# Reading a nanobody interface, mutation by mutation

The starting design is a nanobody of 113 residues, and the prediction finds no settled way for it to sit on its target, a ribosomal subunit interface protein from the Parcubacteria group. All structures and binding outcomes here are computed, and none comes from an experiment.

Target sequence: MRIEIKGTELVVTPALKEYIEKKFQPISRFVKRNEEQEGEKVLFVEVAKTTKHHRKGPIFYAEATLRLAKNILRAESVSSDLKSAIDQLKGVFKREVLRYKEKTDTRKKR

Starting nanobody: QVQLVESGGGLVQPGRSLRLSCAASGYNLMSFFMAWYRQAPGKQRELVASINTDGSTNYADSVKGRFTISRDNGKNTVYLQMNSLKPEDTAVYYCNVGVGRYWGQGTQVTVSS

In silico complex, binder last:
């Protein structure tokens, strides 16, 4: 699984890139079957900073999207701290991946 | 692409209550940061309430103690319970995900005698 990272209104430094990759790399094991059957998967991670919607300073937004053959898995998180937004996102996205696997395993008859 | 549908708006007297609902197709709303915004005539769109994926909430000062944002995981729906409504709450209310990225069409709330 390859990880592509985008920053919006913030710079994706090498340190931030490494942090995101280390956080999300463990999720690759849950999509191994999809990769065997459908080809390499790309996890798209966006991180953003905004002040438009909060009077107490910036809020940080993080989003993960994974396109599978018949499904799109997506989650997002918001926090006053960028690393916290990323940590929450990983937890939420992992839950979404596991929910998908449970549904797919139930649907498969073979 | 996320498609959002709001419902529950209407015309009510001051002091009454309404519950707004936001539903989405194709995505699990429990995996999203969700917000309610409102826009009164001649004013900018403003944040009313938000709920994060961990269940933590935030409210505009003007609605604290009167409005409650919540989720129903079984129905894939987010609610805004609006109690003790005032004429100042008159606006179009919008459901939002993606921090301004995806919007519903809005539902009108009018608080008038």
């Amino acid at each position: 699984m390859r990880i592509e990272i985008k920053g919006t209104e913030l710079v994706v430094t090498p340190a931030l890139k490494e942090y995101i990759e280390k956080k999300f790399q463990p999720i690759s094991r849950f999509v191994k079957r999809n990769e065997e059957q459908e080809g390499e998967k790309v996890l798209f991670v966006e991180v953003a900073k905004t002040t438009k919607h909060h009077r107490k300073g910036p809020i940080f937004y993080a989003e993960a999207t994974l396109r599978l053959a018949k499904n799109i898995l997506r989650a997002e998180s918001v926090s006053s701290d960028l690393k916290s937004a990323i940590d929450q996102l990983k937890g939420v996205f992992k839950r979404e991946v596991l929910r998908y696997k449970e549904k797919t395993d139930t649907r498969k008859k073979r | 692409q996320v498609q959002l549908v709001e419902s529950g708006g209407g015309l009510v007297q001051p002091g009454r209550s309404l519950r707004l609902s936001c539903a989405a197709s194709g995505y699990n709303l429990m995996s999203f940061f969700m917000a309610w915004y409102r826009q009164a005539p001649g004013k900018q769109r403003e944040l009313v309430a938000s709920i994060n994926t961990d269940g933590s909430t935030n409210y505009a000062d003007s609605v604290k103690g009167r409005f409650t944002i919540s989720r129903d995981n079984g129905k894939n729906t987010v609610y805004l319970q609006m109690n003790s409504l005032k004429p100042e709450d008159t606006a179009v209310y919008y459901c939002n995900v993606g921090v301004g990225r995806y919007w519903g069409q809005g539902t009108q709330v009018t608080v008038s005698s």

Residues are numbered sequentially along each chain, without an antibody numbering scheme. Each candidate is compared with the parent, the best design up to that point.

## F33I

The binder's Phe33, in the CDR1 loop, has no dependable contacts in the unsettled parent. What does F33I do to predicted affinity? It lowers it. The branched isoleucine leaves the nanobody just as unsettled, so no contact explains the loss.

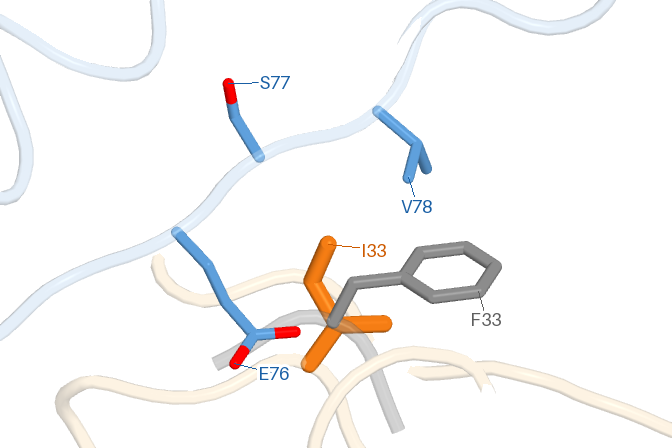
F33I near target Glu76, Ser77 and Val78, with the old side chain gray, the new one orange and target residues blue. Dashes in these pictures mark polar contacts in a single prediction; the text counts only contacts that most of the models share.

## F33V

Valine is a smaller replacement for the same ring. Does F33V leave predicted affinity intact? No, it drops. Again no reliable pose emerges, and the parent keeps Phe33.

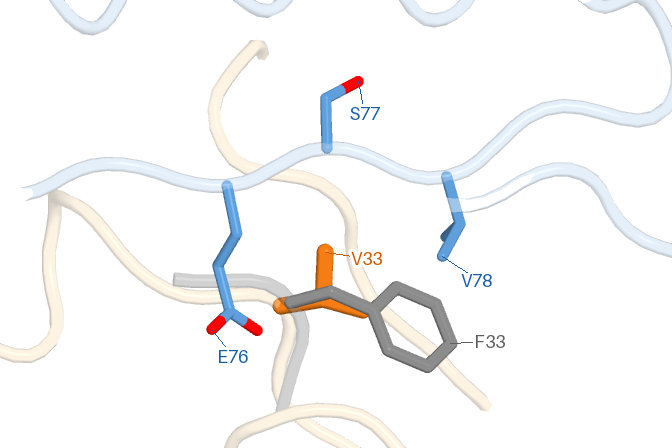
F33V near target Glu76, Ser77 and Val78.

## S31N

The binder's Ser31, also in CDR1, has no assignable partner either. Is the S31N variant predicted to bind more strongly than the parent? No, more weakly. With the longer amide side chain the placement stays uncertain, leaving the cause unclear.

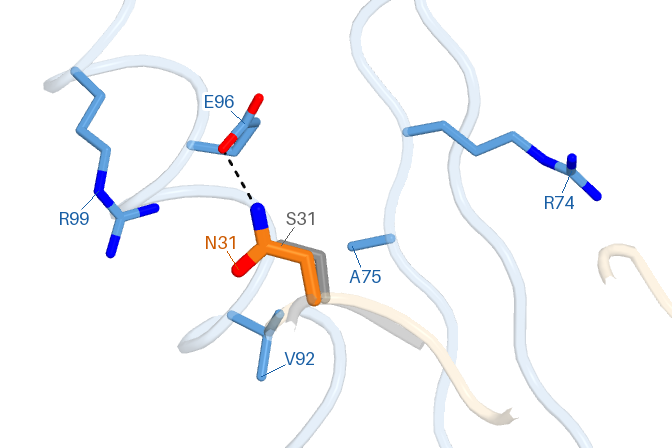
S31N near target Arg74, Ala75, Val92, Glu96 and Arg99.

## Y27H

The binder's Tyr27 lies early in CDR1, without established contacts. Is Y27H likely to make the nanobody stickier? No, predicted binding is about the same. Histidine only grazes the target's Arg74, apparently too little to matter, and Tyr27 stays.

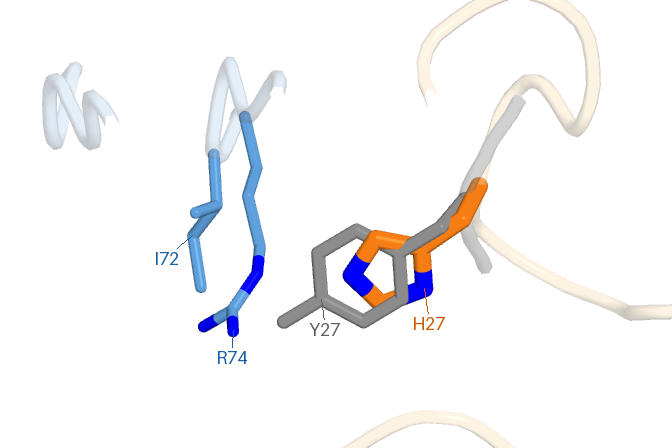
Y27H near target Ile72 and Arg74.

## F32L

The binder's Phe32 is another CDR1 aromatic with no defined partner. What happens to predicted affinity with F32L? It rises sharply, and this candidate becomes the parent.

The nanobody now has a definite pose, with Leu32 resting against Arg74 and Glu76 on a target strand. Both are charged at their tips but have hydrocarbon stems that a nonpolar side chain can lie on. Leucine plausibly fits there better than a broad, rigid ring.

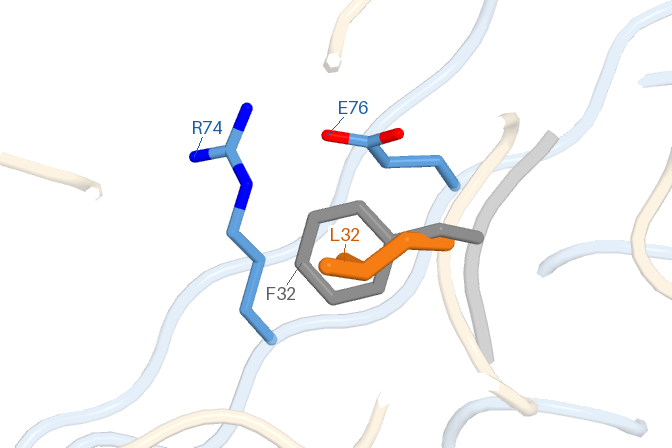
F32L with target Arg74 and Glu76.

## M30D

In this parent, the binder's Met30 in CDR1 makes no lasting contact with the target. Does predicted affinity hold with M30D? It actually increases, and the new parent carries both F32L and M30D.

Asp30 forms salt bridges with Arg95 and Arg99 on a target helix, plus a backbone hydrogen bond to Arg95. The binder's Ser31 also gains a hydrogen bond to Arg95 while losing its contact with the target's Ala75. Pairing with two arginines probably outweighs repulsion from the target's nearby Glu96.

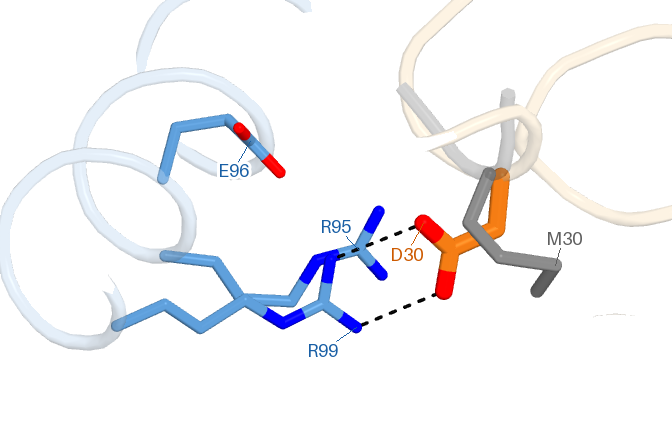
M30D with target Arg95, Glu96 and Arg99.

## F33L

The binder's Phe33 now lies against the target's Val78 and makes a backbone hydrogen bond to Glu76. Is the F33L variant a stronger binder in the prediction? No, it is weaker.

Leucine keeps that bond and touches the target's Tyr61, Glu76, Ser77 and Val78, while the binder's Asn28 meets the target's Arg99. These added contacts do not explain the decline. Since isoleucine and valine also fell short, the aromatic ring itself may matter.

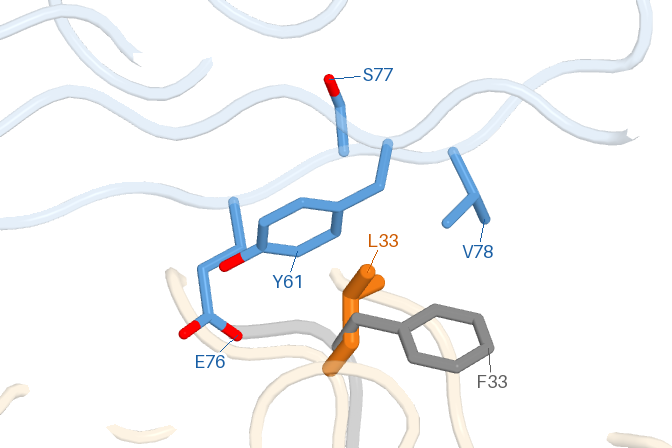
F33L with target Tyr61, Glu76, Ser77 and Val78.

## L32Y

The binder's Leu32 rests on the target's Arg74 and Glu76. Should L32Y make the nanobody stickier? No, it is predicted to be far less sticky.

Tyrosine keeps Glu76 but loses Arg74. The binder's Arg101 trades packing against the target's Tyr61 for a hydrogen bond and comes close to the like-charged Arg74, while Asn28 touches the target's Arg99. As with phenylalanine, a ring seems to fit this spot poorly.

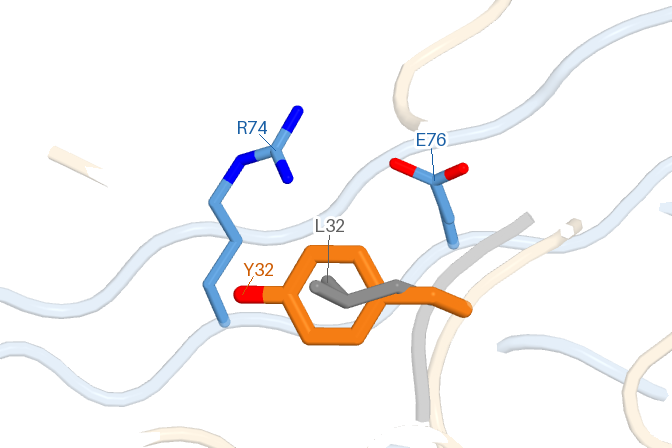
L32Y with target Arg74 and Glu76.

## Y102N

The binder's Tyr102, in CDR3, only brushes the target's Arg74. How does Y102N affect predicted affinity? It leaves it about unchanged, and the parent stands. Asparagine finds no stable partner, though the binder's Asn28 again reaches the target's Arg99. The tyrosine probably contributes little to the interface.

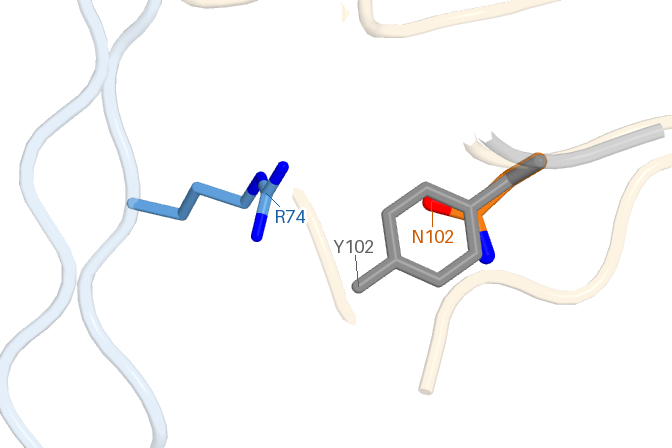
Y102N near target Arg74.

## L32N

Asparagine is close in size to the leucine lying on the target's Arg74 and Glu76, but it is polar. Does L32N preserve predicted affinity? No, it falls steeply. The nanobody loses its defined pose, which suggests that position 32 needs nonpolar character as well as a suitable shape.

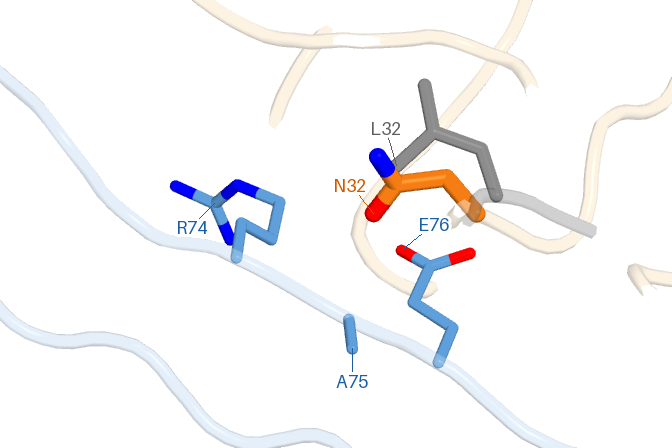
L32N near target Arg74, Ala75 and Glu76.

## G98R

The binder's Gly98, in CDR3, hydrogen-bonds through its backbone to the target's Glu76. Is the G98R variant expected to bind more tightly than the parent? No, much more weakly.

Arg98 keeps that bond, forms a salt bridge with the target's Glu63 and presses against Tyr61 and the like-charged Arg74. The binder's Asn28 picks up the target's Arg99, but Arg101 loses both Tyr61 and Glu63. The new side chain appears to displace a neighbor that was already making those contacts.

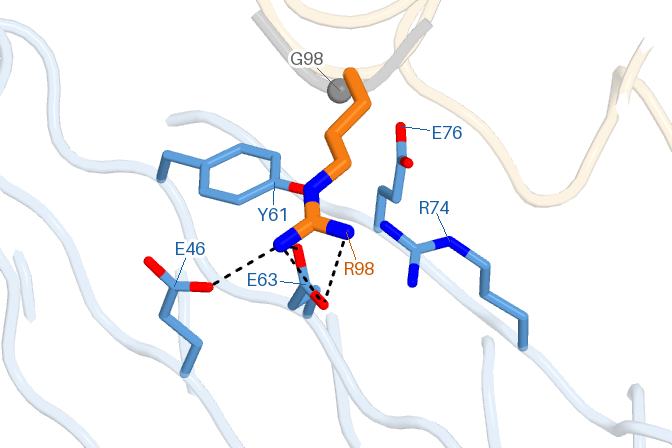
G98R with target Glu46, Tyr61, Glu63, Arg74 and Glu76.

## S31D

The binder's Ser31 shares a backbone-to-backbone hydrogen bond with the target's Glu76, hydrogen-bonds to Arg95 and Glu96, and nestles against Glu96. Is S31D likely to add stickiness? No, predicted binding is far weaker.

No dependable pose remains. Aspartate is bulkier than serine and would put a negative charge beside Glu96. Neutral asparagine also did worse earlier, so charge may be only part of the reason.

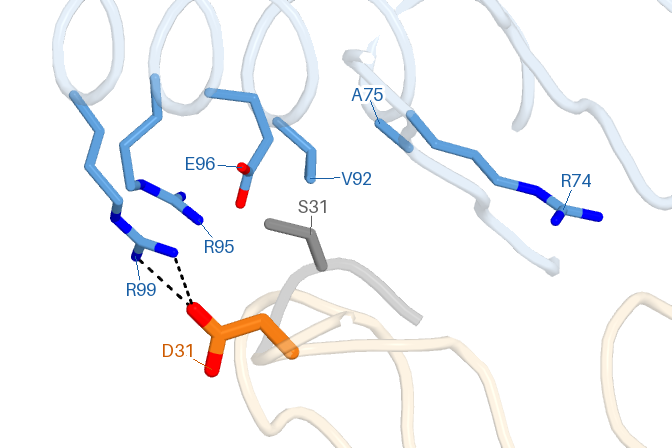
S31D near target Arg74, Ala75, Val92, Arg95, Glu96 and Arg99.

## S31Y

Tyrosine keeps a hydroxyl at the position that bonds to the target's Glu76, Arg95 and Glu96, but carries it on a large ring. What does S31Y do to predicted affinity? It lowers it greatly, and the pose again becomes uncertain. Asparagine, aspartate and tyrosine are all larger than serine, suggesting little room between the target's strand and helix.

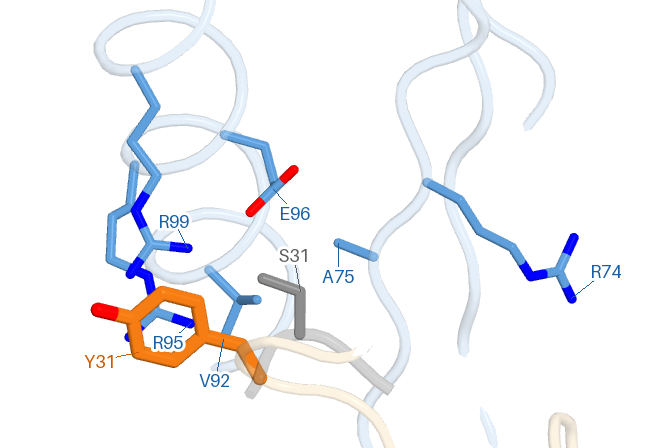
S31Y laid onto the parent's pose, near target Arg74, Ala75, Val92, Arg95, Glu96 and Arg99.

## G98M

Methionine adds a flexible, uncharged side chain where the binder's Gly98 offers the target's Glu76 only a backbone hydrogen bond. Does predicted affinity survive G98M? No, it drops sharply.

Met98 keeps the bond and lies against the target's Arg74 and Glu76, but the binder's Arg101 leaves Tyr61 and ends up near Arg74's positive charge. Both long replacements disturb Arg101, so glycine's value may be the space it leaves.

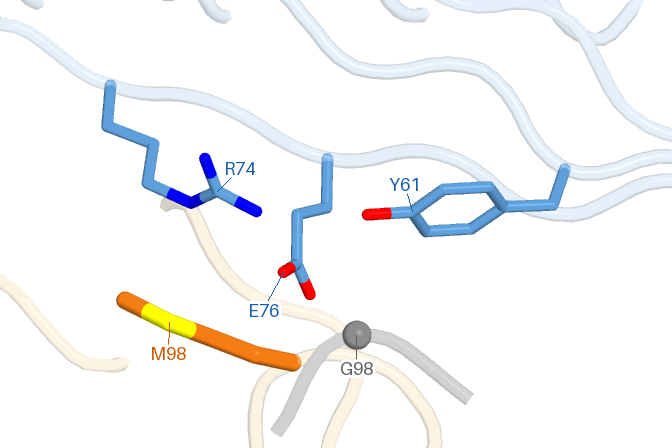
G98M with target Tyr61, Arg74 and Glu76.

## T53L

The binder's Thr53, in CDR2, makes only glancing contact with the target's Glu76 and Val92. Is the T53L variant predicted to be the stronger binder? No, it is far weaker. The nanobody no longer settles in place, a larger effect than threonine's light contacts can explain.

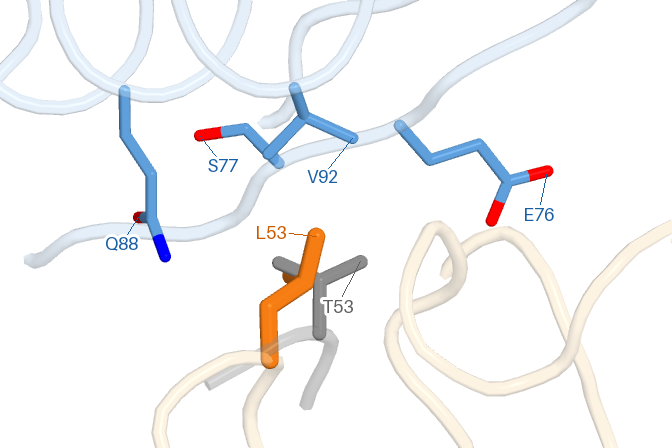
T53L near target Glu76, Ser77, Gln88 and Val92.

## T53D

Aspartate brings a negative charge to the same spot beside the target's Glu76 and Val92. Is T53D expected to make the nanobody stickier? No, much less sticky, again without a reliable pose. Repulsion from Glu76 is possible, but since leucine also did badly, threonine's compact shape or its hydroxyl may be what counts.

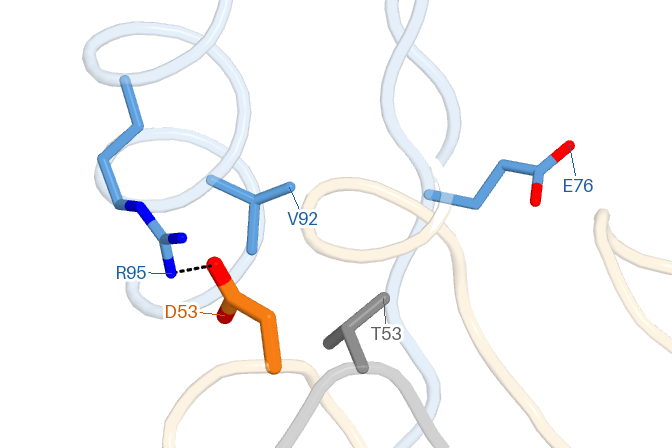
T53D near target Glu76, Val92 and Arg95.

## What this target wants

The best design overall carries F32L and M30D. It is predicted to bind far better than the starting nanobody, with a confidently modelled interface.

Final sequence: QVQLVESGGGLVQPGRSLRLSCAASGYNLDSLFMAWYRQAPGKQRELVASINTDGSTNYADSVKGRFTISRDNGKNTVYLQMNSLKPEDTAVYYCNVGVGRYWGQGTQVTVSS

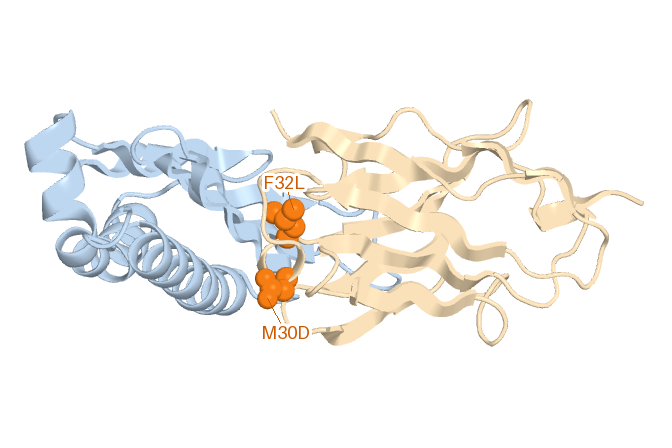
The final complex, with the target pale blue, the binder pale orange and the side chains changed by M30D and F32L as orange spheres.

The predictions favor a binder whose CDR1 spans the target's strand from Arg74 to Val78 and the helix bearing Arg95, Glu96 and Arg99. They favor an acidic residue at binder position 30 for the helix arginines, a small serine at 31, a nonpolar leucine at 32 over Arg74 and Glu76, and phenylalanine at 33 against Val78. The target's Glu76 is a hub, hydrogen-bonding with the backbones of binder residues 31, 33 and 98.

In CDR3, glycine at 98 seems to leave Arg101 free to pair with the target's Glu46 and Glu63 and, alongside Val99, to lie against Tyr61. In CDR2, threonine is preferred at 53. The binder's Asn28, Tyr37 and Asn52 meet the target's Glu96, His53 and Val78 backbone respectively, though none was varied. Positions 27 and 102 each tolerated the one mutation tried.

The predictions argue against larger side chains at 31, long ones at 98, aromatic or polar ones at 32, aliphatic ones at 33, and leucine or aspartate at 53. They also warn against judging a mutation by its new contacts alone, since these can come at a neighbor's expense.